# Editing an antibody Fv against the iron transporter FeoA

Target, FeoA: MPNNVCLLSDLTPGDSAIITSISEEAPDAVRRRLNDLGFAPGTPITMTRRAPMGDPSMFRLRDYNICLRKSEAQQLHVTTPTSP

Starting Fv: VH: DVQLQESGPSLVKPSQTLSLTCSVTGDSISDDVWSWIRKFPGNRLEYMGYVFWNGKTYYNPSLKSRISITRDTSKNQYYLDLNSVTTEDTATYYCANHPFDYWGQGTLVTVSA VL: DIVLTQSPATLSVTPGNSVSLSCRASQSVIKNLHWYQQKSHESPRLLIKYASTLESGIPSRFSGSGSGTDFTLSINSVETEDFGMYFCQQLLVFPYTFGGGTKLEIK

Computed backbone of the complex, before any changes:
């Protein structure tokens, strides 16, 4: 992967990123759900908090906040504005 | 309907700070990601940086010691400051949202003694 | 930085004919590539998102294809309003970079 591309699941609270792709290996149901929720390439996103047990994590999109489990978030590639 | 408009001086002297304003109507700047892009003579485009809705800024490494992007959410404006300009900073400056479906009309800034 | 090389630099065409414009990236950008049109004294206008998705309000005679390093913008039956500059932009690796442009002009 390019140097500034990582997984959405790698973000920590306060991090900002832009979605670049959904993993080609994502299960169809996960891919469909992520698309339906608006996790499309080009979408800006911030990671706002993680549950006390370490999963799920809350993310802000332009229109709303949504929680994703690590198994879902790890299917999203993001580019970070700051280098990894 | 979202509209962006750049404003600021058209002439800046070398070593000074270039300061521009982007005024946004039809949307709240606190709800989106906002960019500055410039186009040099000869049609070369350069992405300068952006600011997220949480106030975090991200700059092209080629500019990082000279550039600052700030916001005033009460005026629905965001700003570009580019320090220590040279004649090589002469360009048309654009504001735009991310993912670049809305652009301002552009403002030409000439850096000349 | 990822370098985008556009070819040809200038393309002369008679209205009604179809054309293809090329953008080649120095490394894979997957499908993270946009196409813009810019006419004289105007701001850039987004045409194609993510290699192949047509932006809302753009005529269907425009289309995009490709992935990885080789991308094509196609204009089926060029109209007089299509003359101007065309730029590609990659959005995978920050800083985002643009191609040098292709000028589409009347033959």
């Amino acid at each position: 992967m390019p140097n500034n591309v990582c997984l959405l699941s790698d973000l920590t609270p306060g991090d900002s990123a832009i979605i670049t792709s959904i993993s080609e290996e994502a299960p169809d149901a996960v891919r469909r759900r992520l698309n339906d929720l608006g996790f499309a390439p080009g979408t800006p996103i911030t990671m706002t908090r993680r549950a006390p047990m370490g999963d799920p994590s809350m993310f802000r999109l332009r229109d709303y906040n949504i929680c994703l489990r690590k198994s879902e978030a790890q299917q999203l590639h993001v580019t970070t504005p700051t280098s990894p | 309907d979202v509209q962006l408009q750049e404003s600021g001086p058209s002439l800046v002297k070398p070593s000074q700070t270039l300061s521009l304003t982007c005024s946004v109507t039809g949307d709240s700047i606190s709800d989106d990601v906002w960019s500055w892009i410039r186009k040099f003579p000869g049609n070369r485009l350069e992405y300068m940086g952006y600011v997220f809705w949480n106030g975090k800024t991200y700059y092209n490494p080629s500019l990082k010691s000279r550039i600052s992007i700030t916001r005033d959410t009460s005026k629905n404006q965001y700003y570009l400051d580019l320090n220590s300009v040279t004649t090589e900073d002469t360009a048309t400056y654009y504001c735009a949202n991310h993912p670049f479906d809305y652009w301002g009309q552009g403002t030409l800034v000439t850096v000349s003694a | 930085d990822i370098v985008l090389t556009q070819s040809p630099a200038t393309l002369s065409v008679t209205p009604g004919n179809s054309v293809s414009l090329s953008c080649r990236a120095s490394q894979s950008v997957i499908k993270n590539l946009h196409w813009y049109q810019q006419k004289s004294h105007e701001s850039p206008r987004l045409l194609i998102k993510y290699a192949s998705t047509l932006e809302s309000g753009i005529p269907s005679r425009f289309s995009g294809s490709g992935s990885g390093t080789d991308f094509t913008l196609s204009i089926n039956s060029v109209e007089t309003e299509d003359f101007g500059m065309y730029f590609c932009q990659q959005l995978l690796v920050f800083p985002y970079t643009f191609g040098g442009g292709t000028k589409l002009e009347i033959k």

The site spanned FeoA strands around Ile18, Pro44 and Arg60, together with loop residues including Pro41, Arg62 and Pro81. Numbering is sequential along each chain. Antibody residues are labelled heavy or light, and unlabelled residues are FeoA's.

All structures and outcomes here were computed predictions, judged at the interface, and none was measured. Each mutant was compared with the parent sequence, meaning the best design up to that point.

1. The first mutant changed heavy tryptophan 53 to tyrosine and light tyrosine 50 to phenylalanine. The tryptophan had covered Pro44 to Thr46 and Arg60 to Arg62, while light Tyr50 lay against Pro41 and Gly42, hydrogen bonding to the latter's backbone. Predicted binding after these edits was about unchanged, so the parent sequence stayed. Heavy Tyr53 bonded to the backbone of Pro44, Thr46 and Arg60, and light Phe50 kept the packing without the bond. Gains and losses may have cancelled.

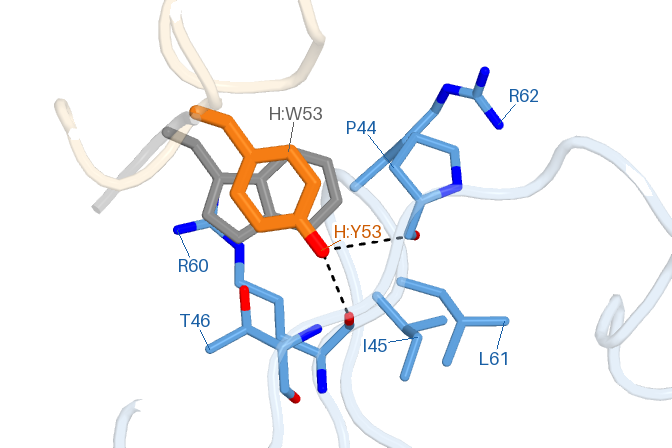
Heavy tryptophan 53 to tyrosine beside Pro44, Thr46 and Arg60, with the old side chain gray, the new one orange and target residues blue. Throughout, dashed lines are the polar contacts of just the one model drawn; the discussion ignores those that don't recur across predictions.

2. Heavy tryptophan 53 to tyrosine was next paired with light asparagine 32 to methionine. The old residues had touched the Pro44 and Arg62 patch and Thr20, respectively. Predicted binding went up sharply, and this mutant became the parent sequence. Heavy Tyr53 bonded to the Pro44 and Arg62 backbones, light Met32 rested on Thr20, and light Leu92 gained a backbone bond to Asn4. Methionine may suit the methyl group of threonine better than a polar amide does, though neither edit was tested alone.

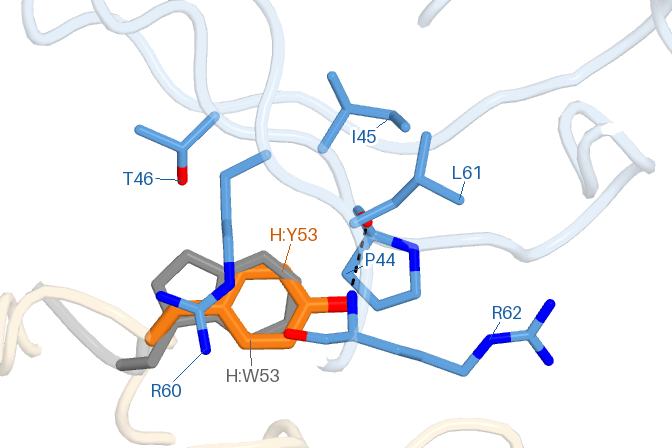
Heavy tryptophan 53 to tyrosine beside Pro44, Arg60 and Arg62.

3. Light tyrosine 50 to phenylalanine was then tried alone. In this parent sequence the tyrosine lay against Pro41 and Gly42 without a hydrogen bond. Grafting on the edit improved the modelled grip, and it was carried forward. The ring kept both contacts, and heavy Lys56 regained a bond to the Gly14 backbone. An unpaired hydroxyl is costly to bury, which may explain why removing it helped here.

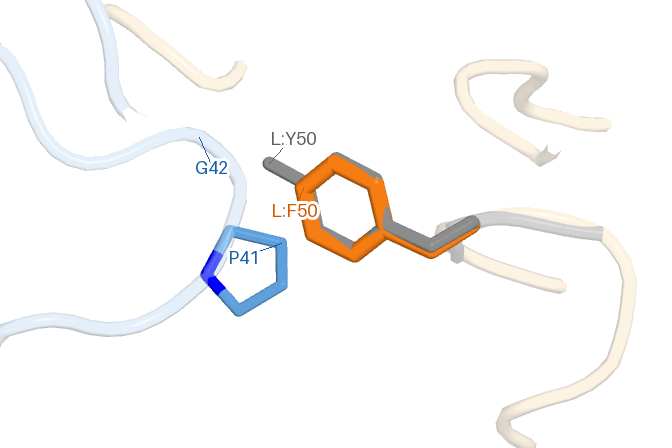
Light tyrosine 50 to phenylalanine beside Pro41 and Gly42.

4. This mutant combined heavy aspartate 32 to tyrosine, heavy tyrosine 53 to phenylalanine, heavy asparagine 54 to proline and light phenylalanine 94 to serine. In order, the old residues had formed a salt bridge with Arg62, bonded to target backbone, grazed Ser16, and covered Pro81 and Thr82. The predicted hold was far looser. No reliable bound arrangement emerged, so the loss could not be traced to any one edit.

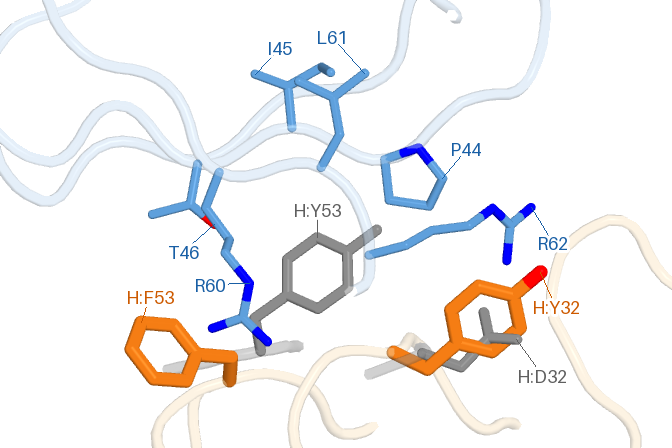
Heavy tyrosine 53 to phenylalanine and heavy aspartate 32 to tyrosine, overlaid on the parent's pose near Pro44 and Arg62.

5. The edits were heavy aspartate 32 to tryptophan, heavy tyrosine 50 to leucine, heavy lysine 56 to glutamine and light phenylalanine 50 to tyrosine. The old partners included Arg62, Pro81, Gly14 and Pro41, respectively. In the prediction, this mutant performed far worse than the parent sequence. Heavy Trp32 leaned on Arg62 without a salt bridge, heavy Gln56 bonded to Ser16, and heavy Leu50 reached neither Ile18 nor Pro81. Lost packing probably contributed, as may the restored hydroxyl of light Tyr50.

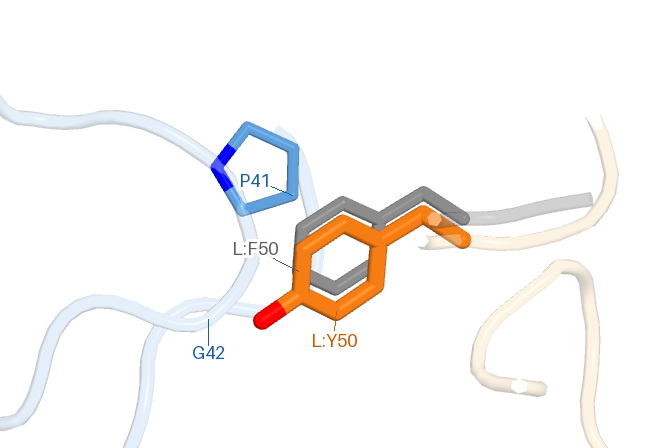
Light phenylalanine 50 to tyrosine beside Pro41 and Gly42.

6. Heavy aspartate 31 to tryptophan came with heavy phenylalanine 52 to isoleucine, heavy proline 99 to histidine and light leucine 92 to tryptophan. The aspartate had paired with Arg60, the phenylalanine covered Ile18 and its neighbours, the proline met Gly42, and the leucine's backbone bonded to Asn4 and Thr79. Together the edits strongly disfavored predicted binding. The Fv could not be placed with confidence, perhaps because the larger side chains crowded the interface.

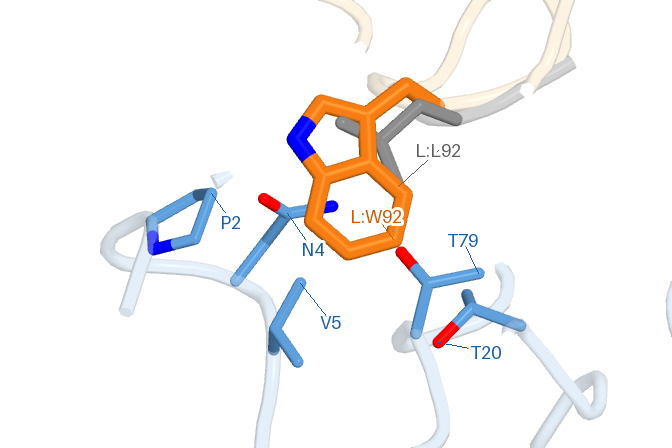
Light leucine 92 to tryptophan, overlaid on the parent's pose near Pro2, Asn4 and Thr79.

7. Next came heavy aspartate 32 to tyrosine, heavy tyrosine 50 to isoleucine, heavy histidine 98 to lysine and light tyrosine 96 to isoleucine. The aspartate had paired with Arg62, and all three rings touched Ile18, light Tyr96 only faintly. Computed binding after these edits was greatly reduced. Heavy Tyr32 hydrogen bonded to Arg62, but neither isoleucine kept a steady contact and heavy Lys98 only brushed Pro44. Stripping the rings from around Ile18 was a plausible cause.

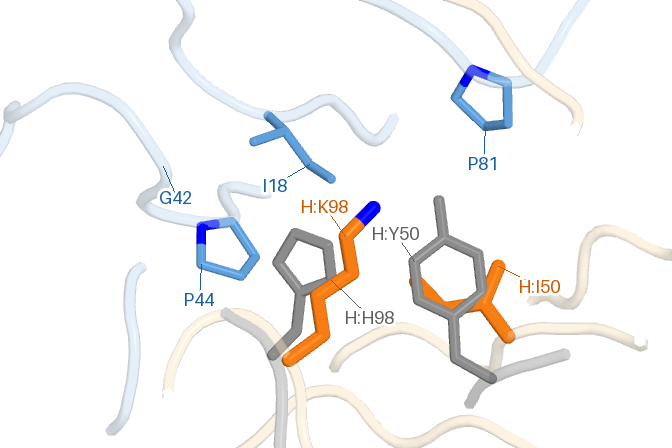
Heavy histidine 98 to lysine and heavy tyrosine 50 to isoleucine beside Ile18, Pro44 and Pro81.

8. This mutant changed heavy aspartate 27 to serine, heavy aspartate 32 to asparagine, heavy phenylalanine 52 to tryptophan and light glutamate 55 to glutamine. Heavy Asp32 had paired with Arg62, heavy Phe52 covered Ser16, Ile18, Pro44 and Pro81, and the others had no stable contact. Predicted binding went up, and all four edits entered the parent sequence. Heavy Trp52 kept the old contacts and added Ala17, so the broader ring may have filled the space better, though its effect was not isolated. The Arg62 salt bridge was gone, and was evidently dispensable in this setting.

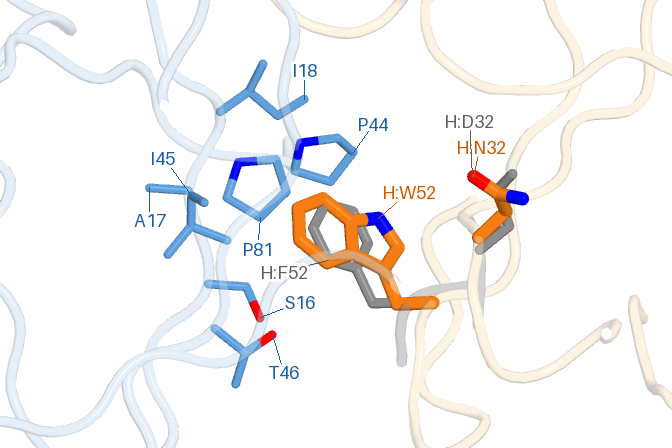
Heavy phenylalanine 52 to tryptophan and heavy aspartate 32 to asparagine, shown with Ala17, Ile18 and Pro44.

9. Heavy histidine 98 to arginine was combined with light serine 28 to glycine, light valine 93 to glutamine and light phenylalanine 94 to isoleucine. The histidine had touched Ile18 and Pro44, the valine Pro84, and the phenylalanine Pro81 and Thr82, while the serine had no steady partner. Grafting on these edits greatly loosened the expected grip. No dependable pose remained to explain why, although adding charge beside nonpolar Ile18 and Pro44 was one candidate.

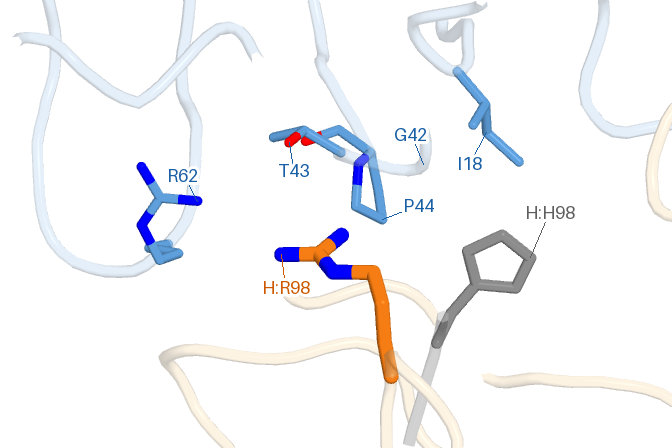
Heavy histidine 98 to arginine, overlaid on the parent's pose near Ile18 and Pro44.

10. Light tyrosine 96 to leucine replaced a ring that skimmed Ile18, Thr80 and Pro81. The predicted hold was looser. The leucine made no lasting contact, and heavy Pro99 came away from Gly42. The tyrosine may have braced neighbouring loops, a role that its faint target contacts would not reveal.

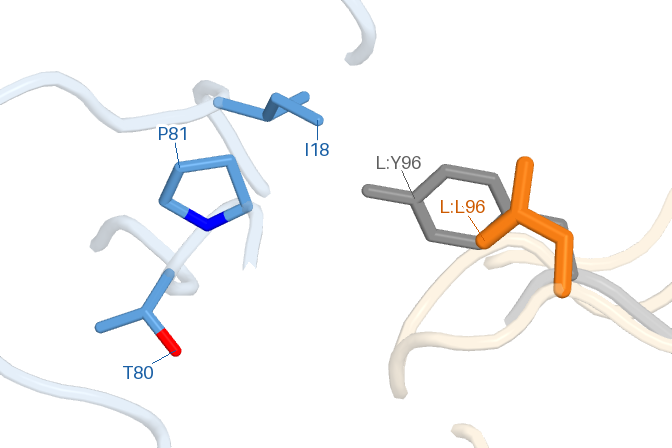
Light tyrosine 96 to leucine beside Ile18, Thr80 and Pro81.

11. Heavy tyrosine 53 to arginine altered a residue nestled against Pro44, Arg60, Leu61 and Arg62. This mutant was predicted to perform far worse than the parent sequence, and its placement was uncertain. A positive charge next to two target arginines probably met repulsion, on top of losing the ring's fit.

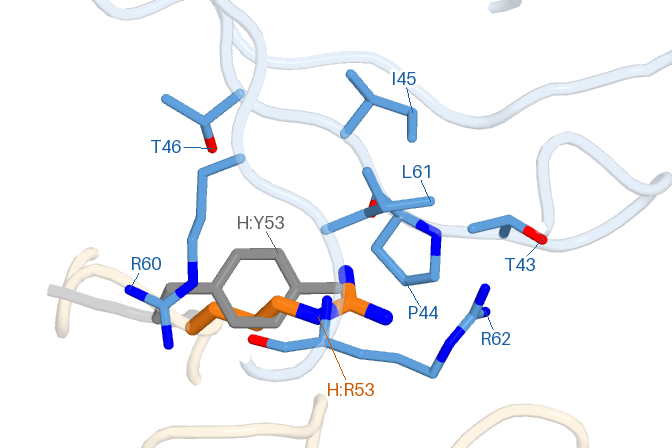
Heavy tyrosine 53 to arginine, overlaid on the parent's pose near Pro44, Arg60 and Arg62.

12. The edits were heavy valine 33 to leucine, heavy tyrosine 53 to asparagine, heavy tyrosine 58 to glycine and light proline 95 to alanine. The first two residues had shared Pro44, heavy Tyr58 covered Pro81 and Thr82, and light Pro95 grazed Ser83. The combination disfavored modelled binding. Heavy Leu33 shifted to Pro81, heavy Asn53 bonded to Ser16 and Thr46, heavy Gly58 lost contact, and heavy Trp52 left Ile18. The new bonds apparently did not repay the lost aromatic packing.

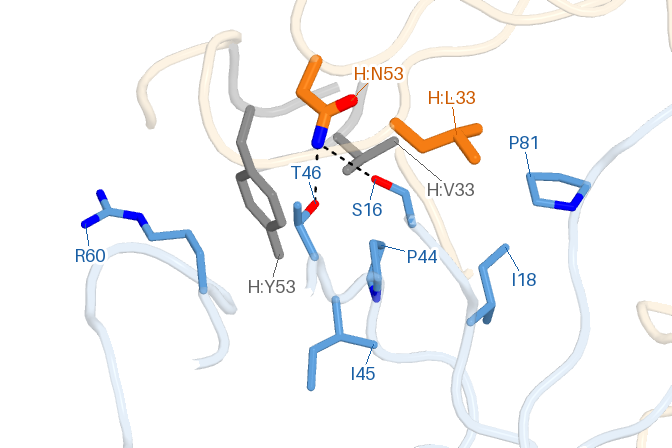
Heavy tyrosine 53 to asparagine and heavy valine 33 to leucine beside Ser16, Pro44, Thr46 and Pro81.

13. Light phenylalanine 94 to leucine changed a residue that lay on Pro81 and Thr82 and bonded to Ser83 through its backbone. Predicted binding after the edit was much reduced. The leucine only brushed Thr82, and heavy Tyr50 and heavy Trp52 both lost Pro81. The phenylalanine seemed to hold this target loop against rings from the other chain, something a smaller hydrophobic residue could not do.

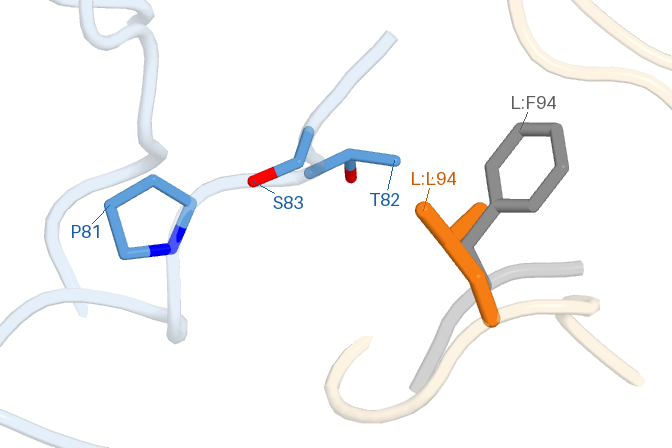
Light phenylalanine 94 to leucine beside Pro81, Thr82 and Ser83.

14. This mutant carried heavy serine 30 to tyrosine, heavy histidine 98 to methionine, light leucine 92 to arginine and light valine 93 to threonine. The serine's backbone had bonded to Arg60, the histidine met Ile18 and Pro44, the leucine touched Pro2, Asn4 and Thr79, and the valine met Pro84. Computed binding went down steeply. Without a trustworthy pose, the contacts offered no explanation.

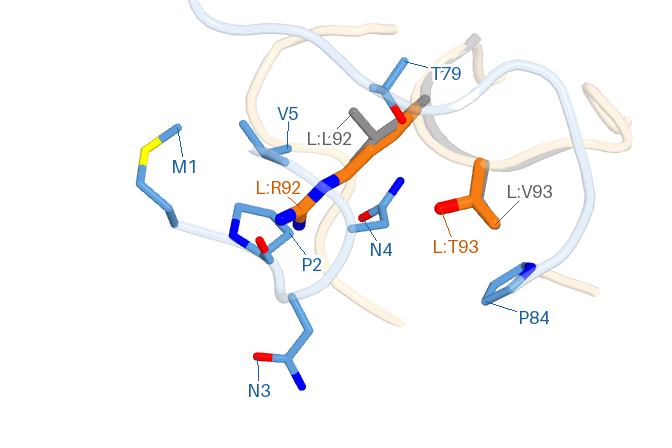
Light leucine 92 to arginine and light valine 93 to threonine, overlaid on the parent's pose near Pro2, Thr79 and Pro84.

15. Heavy tryptophan 52 to glutamine joined light isoleucine 30 to valine, light phenylalanine 94 to aspartate and light tyrosine 96 to arginine. The isoleucine had touched Pro2, and the three aromatic residues bordered Pro81. Adding these edits to the parent sequence greatly weakened its predicted grip. No convincing complex resulted, possibly because polar and charged groups make poor partners for a proline ring.

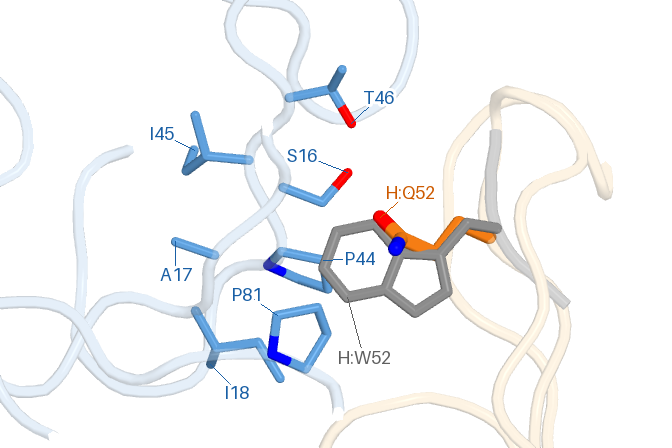
Heavy tryptophan 52 to glutamine, overlaid on the parent's pose near Ile18, Pro44 and Pro81.

16. Heavy tyrosine 58 to aspartate replaced a ring resting on Pro81 and Thr82. The modelled hold was far looser, with no well-defined pose. Lost packing probably mattered, and the charge may have added a cost, since mutant 12 lost less with glycine here. Its other edits made that comparison uncertain.

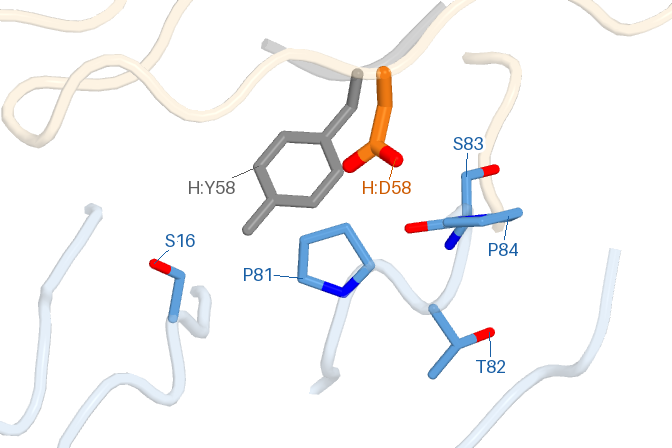
Heavy tyrosine 58 to aspartate beside Ser16, Pro81 and Thr82.

17. Heavy histidine 98 to tyrosine was paired with light methionine 32 to histidine. The old heavy residue had touched Ile18 and Pro44, and the light one Thr20. In the model, this mutant performed far worse than the parent sequence. Both new residues kept those contacts, and light His32 added a bond to the Thr20 backbone. However, heavy Tyr58 lost Thr82, heavy Pro99 lost Gly42, and light Leu92 lost its bond to Thr79, suggesting that the new rings disturbed the wider fit.

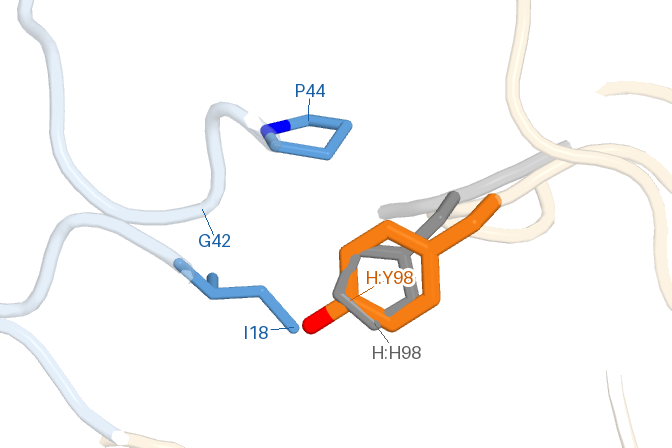
Heavy histidine 98 to tyrosine beside Ile18, Gly42 and Pro44.

The best design was mutant 8, predicted to bind far better than the starting Fv. Its accumulated edits gave it heavy Ser27, heavy Asn32, heavy Trp52, heavy Tyr53, light Met32, light Phe50 and light Gln55.

Final Fv: VH: DVQLQESGPSLVKPSQTLSLTCSVTGSSISDNVWSWIRKFPGNRLEYMGYVWYNGKTYYNPSLKSRISITRDTSKNQYYLDLNSVTTEDTATYYCANHPFDYWGQGTLVTVSA VL: DIVLTQSPATLSVTPGNSVSLSCRASQSVIKMLHWYQQKSHESPRLLIKFASTLQSGIPSRFSGSGSGTDFTLSINSVETEDFGMYFCQQLLVFPYTFGGGTKLEIK

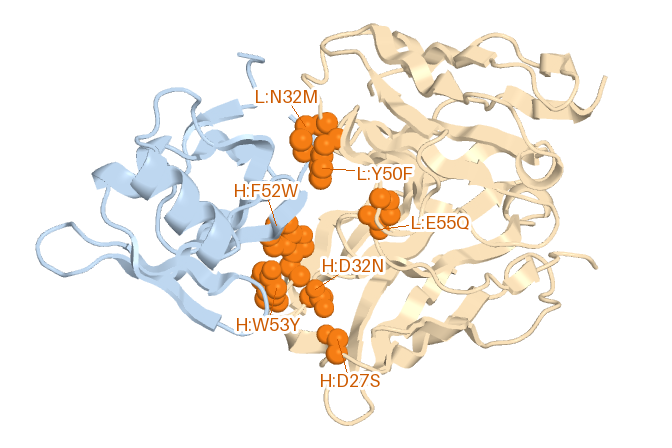
The final complex, with FeoA pale blue, the Fv pale orange and side chains that differ from the start as orange spheres.

Against FeoA, the predictions favored aromatic cover over Ile18, Pro44 and Pro81. Heavy Trp52 spanned all three, heavy His98 met the first two, and heavy Tyr50, heavy Tyr58 and light Phe94 gathered around Pro81. Heavy Tyr53 supplied an uncharged, hydrogen-bonding ring beside the target's arginines, while heavy Asp31 paired with Arg60. Nonpolar side chains were favored at light position 50, against Pro41 and Gly42, and probably at light position 32, against Thr20. Single edits argued most clearly against arginine at heavy position 53, aspartate at heavy position 58, and leucine in place of the rings at light positions 94 and 96.